# Fitting a helical minibinder to a ribonuclease P protein

This site poses a problem of mixed chemistry. Exposed phenylalanines and a proline offer nonpolar surface, but they lie mostly on loops, among acidic, basic and polar groups. A binder has to cover the greasy parts while accommodating their neighbors.

The target is the ribonuclease P protein component from Turicimonas: MTKLKDSSLGPEKRIKSSSEFLRILQARFPEATKCYSEWFEAKALFKFEHARVRYGFTVGKKFAVRSVDRNLVKRLLRESARSNSAAFEALAEEKKVGLDINLRLKKKYVFPAQSLKSLKQEIRADADLLMKNLYDKVTQCCKGGS

The starting minibinder has 73 residues: NHQHHREDLKLKKQAKKLRKRIRKLVRKIEKTGGGKKKKKLQQKHKRAQFQLNMVMYELRQRAAARRHHHHHQ

Modelled complex:
């Protein structure tokens, strides 16, 4: 049974190719902007050919050694991006600017000795805070201009 | 703080470069009658204006942070 409320990130909303990730990595302010949280870096590359919003999730082996850990962190990031997607799409349409947003793990994740549930909640809240801060930054940067 | 001053100078240089670029684009758009060339120039102008807005926002945020930091001292 599929989920009734499905705001999934379809393939058209995902950054997939290594060349696209490299472009984001190499972009510098003010082509791109960054926000940080305890666990993550968000980097948004601005596009002017379209007003689409796409997401990438970068979880490296040096920050999450086990594959199951990397998949867990990526899932938490995808869930946060999914819950914020409508807001970013509305912002992109209003400002007529596209966004390629990469979310990258920057703090070492180790499977907890105690409560996995508690740690997942902490990491997810941190991702949500990051997304809110990125949204606010882009919103404020876009005021007053065309 | 020395680090704060260096970052502000970089942002101010970027703003100056962007303003110069915007002026050139406005002149080119005025000379272009229409069509695809004008649309491309207008897109470049929109990009530059957006980037200038971002630089100016960053400068305002850094000035606000100095006011808070100065009060804390």
């Amino acid at each position: 049974m599929t989920k009734l409320k499905d705001s999934s990130l379809g393939p058209e909303k995902r950054i997939k190719s290594s060349s696209e990730f490299l472009r984001i990595l190499q972009a510098r302010f003010p082509e791109a902007t960054k926000c940080y949280s305890e666990w993550f870096e968000a980097k948004a590359l601005f596009k002017f050919e379209h007003a689409r919003v796409r997401y990438g999730f970068t979880v490296g082996k040096k920050f999450a050694v086990r594959s199951v850990d990397r998949n867990l962190v990526k899932r938490l990031l995808r869930e946060s991006a999914r819950s914020n997607s409508a807001a970013f799409e509305a912002l992109a349409e209003e400002k007529k600017v596209g966004l390629d947003i990469n979310l990258r793990l920057k703090k070492k994740y180790v499977f907890p000795a105690q409560s996995l549930k508690s740690l997942k909640q902490e990491i997810r809240a941190d991702a949500d805070l990051l997304m809110k801060n990125l949204y606010d930054k882009v919103t404020q940067c876009c005021k007053g201009g065309s | 703080n020395h680090q704060h001053h260096r970052e502000d100078l970089k942002l101010k240089k970027q703003a100056k470069k962007l303003r110069k670029r915007i002026r050139k684009l406005v002149r080119k758009i005025e000379k272009t009658g229409g069509g695809k060339k004008k649309k491309k120039l207008q897109q470049k102008h929109k990009r530059a204006q957006f980037q200038l807005n971002m630089v100016m926002y960053e400068l305002r945020q850094r000035a606000a942070a100095r006011r808070h930091h100065h009060h804390h001292q």

All structures and binding effects here come from computation, with nothing measured.

The binder docks mainly through its second helix. Its Phe50 rests against target Phe46, Phe48, Val97 and Cys142, while its Met54, Val55 and Glu58 meet target Phe29. Each variant is built on the current lead, the best design so far, and compared with it.

## The face toward target Pro30 and Gln140

Together, Gln51Glu and Tyr57Trp have essentially no predicted effect on binding. On the second helix, Glu51 keeps the contact with target Pro30 but comes close to the like charge of target Glu31. Trp57 still meets target Gln140 and trades Lys137 for Cys141. The effects could be small or could cancel, and neither change is kept.

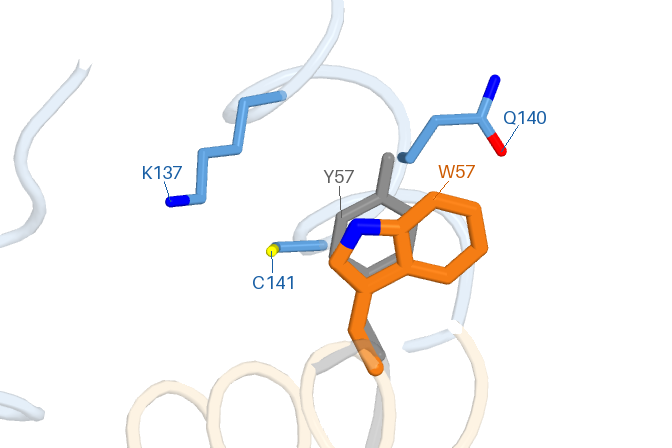
Tyr57Trp beside target Lys137, Gln140 and Cys141, with the old side chain gray, the new one orange and target residues blue. Only one of the repeated predictions is pictured each time, with dashes for its possible hydrogen bonds; some don't hold up in repeat predictions, and the text doesn't count them.

When Tyr57Glu is introduced, predicted binding improves. The tyrosine lay against target Lys137 and Gln140, whereas the glutamate only grazes Gln140 and Lys143, and binder Met54 loses target Thr33. Contact alone does not explain the gain, though an acid may suit this lysine-bearing edge. The variant becomes the current lead.

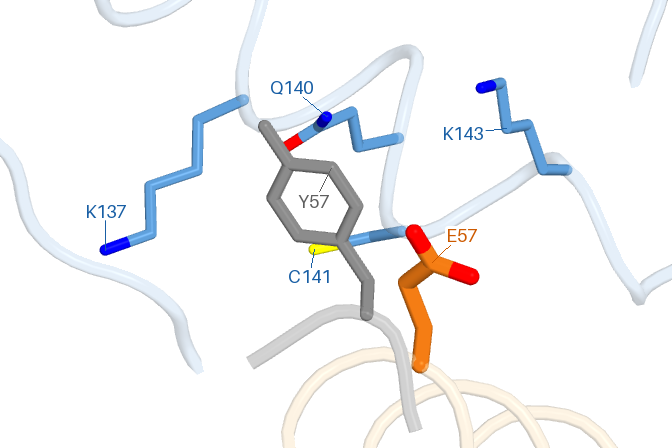
Tyr57Glu with target Lys137, Gln140, Cys141 and Lys143.

Once Gln51Asn is introduced, the design is predicted to bind more weakly. The shorter amide still touches target Pro30, but binder Arg47 now sits near target Arg23. Repulsion between those positive charges may contribute, and Gln51 stays.

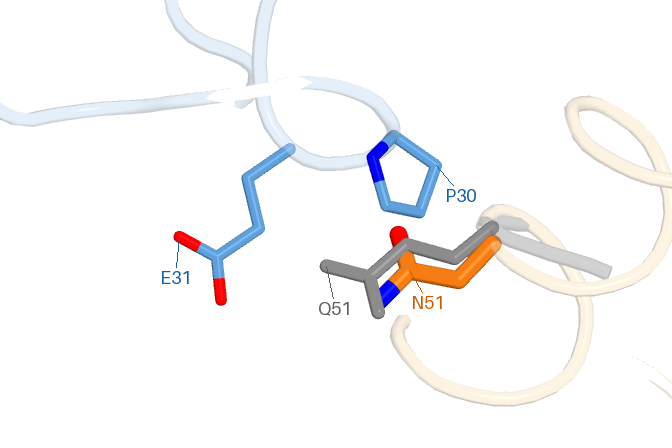
Gln51Asn with target Pro30 and Glu31.

## The outskirts and the target's glycine loop

The Arg66Ala variant shows about the same computed binding. Position 66 lies far along the second helix, where neither side chain makes lasting contact with the target. Arg66 remains.

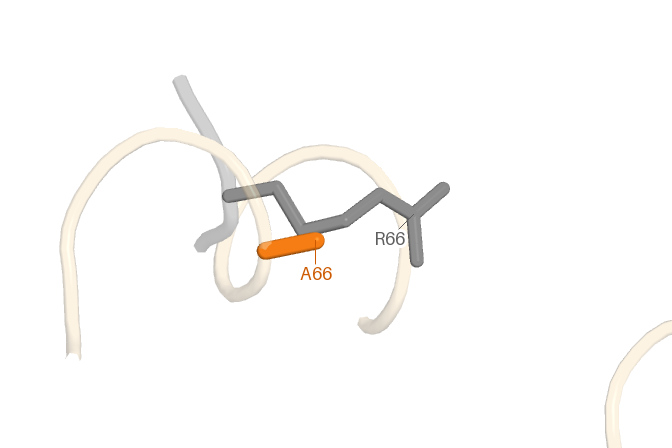
Arg66Ala, with no target residue close enough to be drawn.

With Leu18Tyr and Gln43Glu, predicted affinity falls. Tyr18, on the first helix, rests on target Pro30, which leucine only brushed. Glu43, on the second, touches target Glu49 as the glutamine did. Placing one acid beside another is a plausible cost, but the pair cannot separate the two changes, and both are dropped.

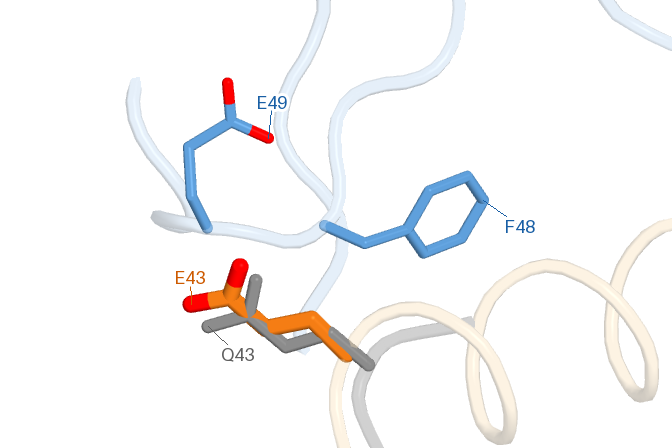
Gln43Glu with target Phe48 and Glu49.

Asn53Glu is predicted to leave binding about level. The asparagine, on the second helix, skims target Gly144 and Gly145, and the glutamate settles against Gly144. Glycine has no side chain to pair with a charge, which may be why closer contact earns nothing.

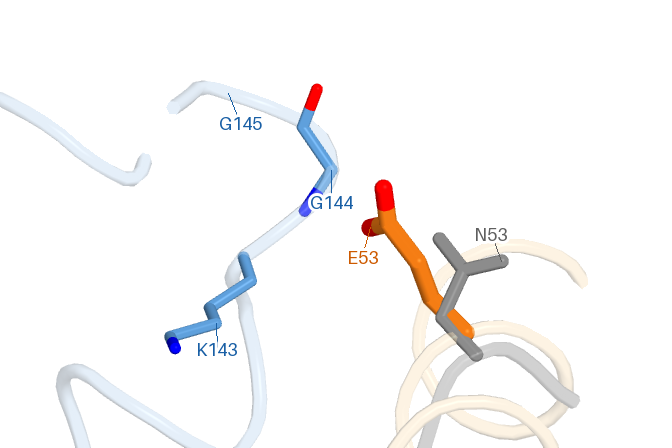
Asn53Glu with target Lys143, Gly144 and Gly145.

The computed effect of Asn53Thr is neutral. Threonine also sits more firmly on target Gly144 than asparagine does. The position appears to accept quite different polar side chains, and the current lead keeps Asn53.

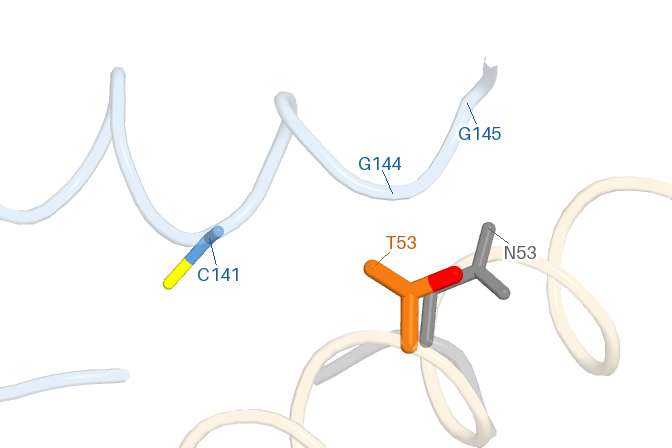
Asn53Thr with target Cys141, Gly144 and Gly145.

When Gln43Asp and Glu57Phe enter the current lead, predicted binding declines sharply. Asp43 gives up target Glu49 and scarcely reaches Phe48. Phe57 lies against target Gln140 but loses the light touch on Lys143. Adding an acid near target Glu49 and removing one near Lys143 could both be costly. Neither change is kept.

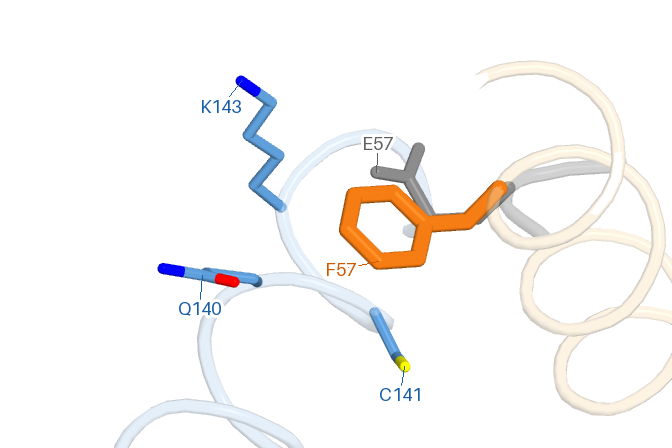
Glu57Phe with target Gln140, Cys141 and Lys143.

With Leu18Thr and Asn53Leu, the design becomes a weaker binder in the model. Thr18 loses leucine's slight contact with target Pro30, although binder Gln14 now reaches that proline. Leu53 presses on target Gly144, where exposed backbone may offer little to a nonpolar group. Either change could be responsible, and both are discarded.

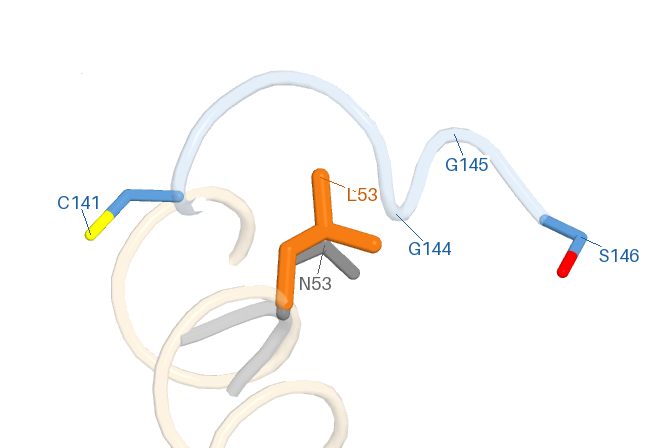
Asn53Leu with target Cys141, Gly144, Gly145 and Ser146.

## The aromatic cluster and the helix flanks

The Phe50Tyr variant shows poorer predicted binding. The ring still meets target Phe46, Phe48, Val97 and Cys142, but exchanges Cys141 for Gly145. Elsewhere, binder Gln43 gains a hydrogen bond to the backbone of target Phe48, while binder Asn53 and Met54 reach target Cys141 and Thr33, respectively.

These additions do not rescue it. A hydroxyl is costly to remove from water, and this largely nonpolar patch probably offers little in return. Phe50 stays.

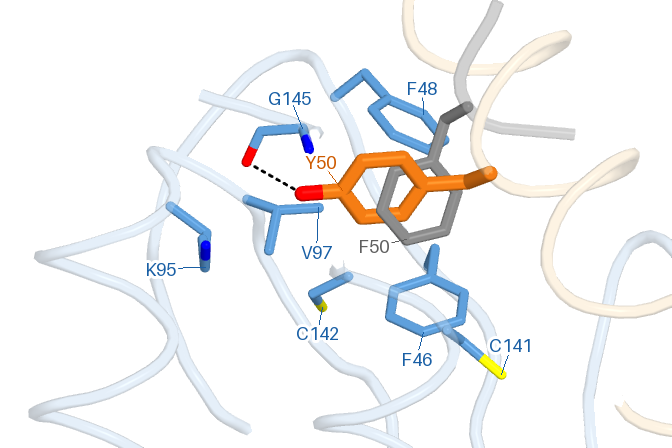
Phe50Tyr with target Phe46, Phe48, Lys95, Val97, Cys141, Cys142 and Gly145.

For Gln61Thr, predicted affinity stays about level. The glutamine, on the second helix, just reaches target Gln140, and the shorter threonine makes no persistent contact. That touch seems to be worth little, and the current lead is unchanged.

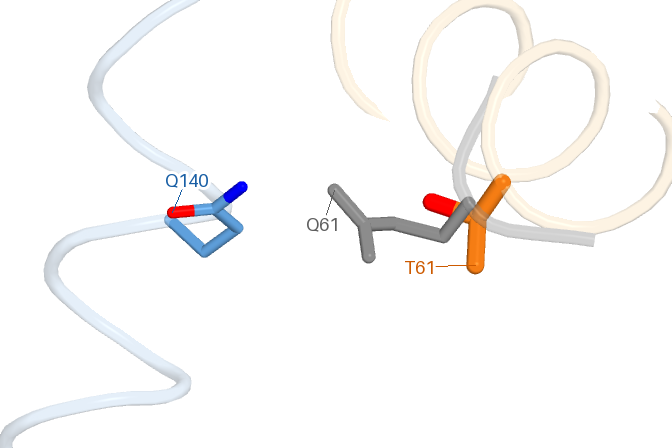
Gln61Thr with target Gln140.

Arg47Trp with Gln61Tyr is predicted to weaken binding greatly. Arg47, on the second helix, both lies against target Phe48 and forms a salt bridge with Glu49. Tryptophan keeps Phe48 and adds Phe46, but cannot pair with the acid. Tyr61 rests on target Gln140, and binder Glu57 moves against target Lys143.

Meanwhile, binder Gln43 loses target Glu49, and binder Lys46 loses its hydrogen bond to the backbone of target Lys96. The broken polar interactions are a likely cause, though neither change is tested alone. Both are dropped.

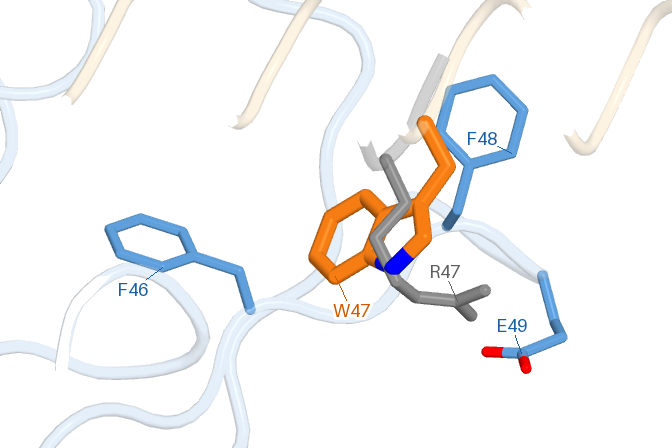
Arg47Trp with target Phe46, Phe48 and Glu49.

## The surfaces around target Phe29 and Phe48

Gln43Ile with Met54Ala has a favorable predicted effect. Ile43 keeps target Glu49 and adds Phe48, a natural partner for a branched hydrocarbon. Ala54, in the middle of the interface, retains target Phe29 and Cys141 but gives up methionine's contacts with Pro30 and Phe46. Binder Glu58 gains a hydrogen bond to target Gln140.

The smaller residue may let the helix seat differently, or the isoleucine may supply the gain. Both changes pass into the new current lead.

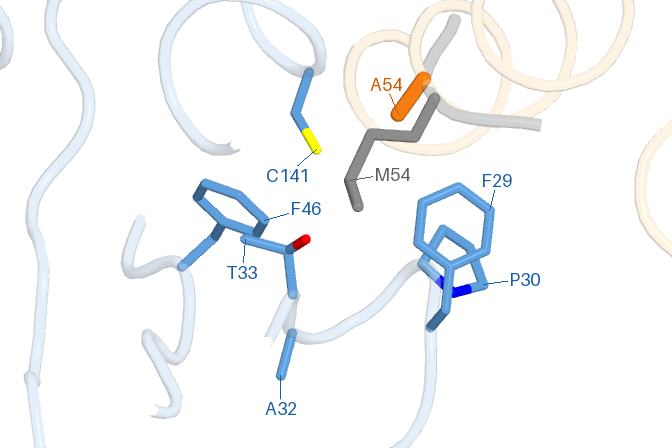
Met54Ala with target Phe29, Pro30, Ala32, Thr33, Phe46 and Cys141.

When Leu11Val and Asn53Tyr are introduced, computed binding declines. On the first helix, Leu11 reaches target Phe29, and the shorter valine does not. In the current lead, Asn53 hydrogen-bonds to the backbone of target Gly144, whereas tyrosine lies across Gly144 and Gly145 without that bond. Each change removes an interaction that may matter, and neither is kept.

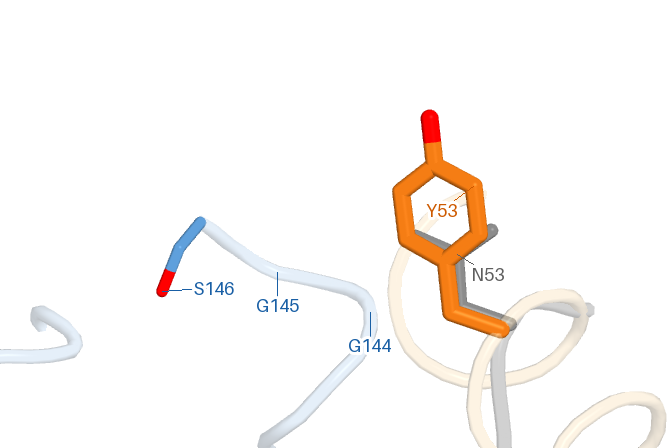
Asn53Tyr with target Gly144, Gly145 and Ser146.

Once Ala54Thr and Glu58Arg are introduced, the design is expected to bind less tightly. Thr54 keeps target Phe29 and Cys141 and adds a hydrogen bond to the Cys141 backbone. Arg58 stays on target Phe29 but lacks glutamate's hydrogen bond to Gln140. Binder Glu57 also loses target Gln140, while binder Asn53 gains Gly145. The loosened hold on Gln140 may outweigh the new bond, so far as a paired change can tell. Ala54 and Glu58 remain.

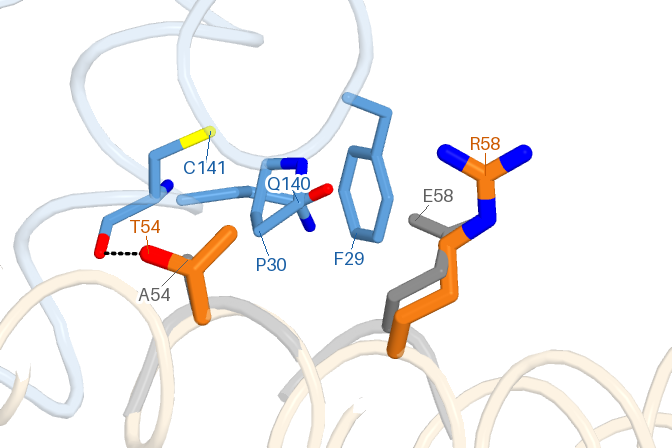
Ala54Thr and Glu58Arg with target Phe29, Pro30, Gln140 and Cys141.

The Asp8Asn variant shows essentially unchanged predicted binding. Neither side chain at this first-helix position holds a contact with the target, so the charge seems to matter little. Asp8 stays.

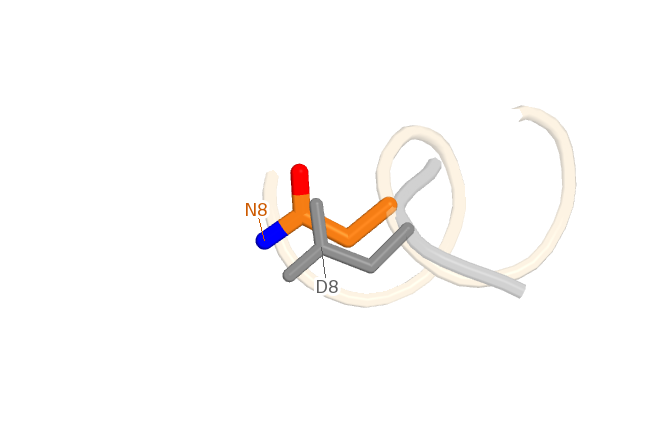
Asp8Asn, with no target residue close enough to be drawn.

## What this target wants

The best design carries Gln43Ile, Met54Ala and Tyr57Glu, and is predicted to bind far better than the starting one: NHQHHREDLKLKKQAKKLRKRIRKLVRKIEKTGGGKKKKKLQIKHKRAQFQLNAVMEELRQRAAARRHHHHHQ

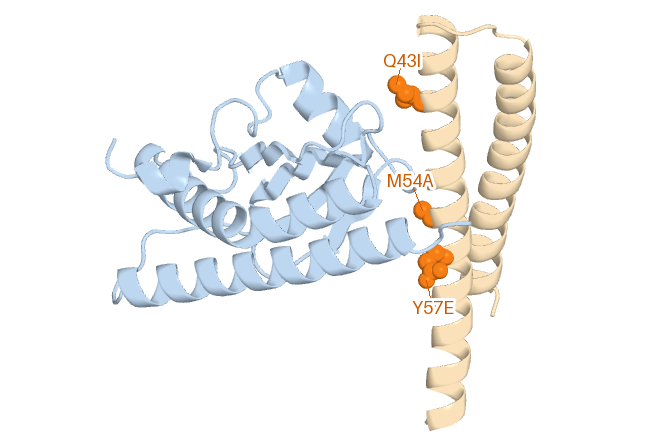
The final complex, with the target pale blue, the binder pale orange and the side chains that differ from the start shown as orange spheres.

The predictions favor a second helix with a nonpolar center and polar flanks. Binder Phe50 fills the patch formed by target Phe46, Phe48, Val97, Cys141 and Cys142, where phenylalanine does better than tyrosine. Binder Leu11, Ala54 and Val55 cover target Phe29, and Gln51 suits target Pro30 better than asparagine does. Hydrophobic Ile43 and small Ala54 are favored as a pair.

Around that center, the favored design uses binder Arg47 to pair with target Glu49, and binder Lys46, Asn53 and Gln14 to bond to the backbones of target Lys96, Gly144 and Phe29, respectively. Binder Glu57 and Glu58 face target Gln140, and glutamate at 57 is the one change predicted to help on its own. Binder positions 8 and 66 appear to matter little.

On the evidence of paired changes, the predictions argue against acids at binder position 43, large hydrophobic groups at 53, and giving up Leu11, Arg47 or Glu58. Added contact alone is a poor guide here, so check which hydrogen bonds and charge pairs a change would sacrifice.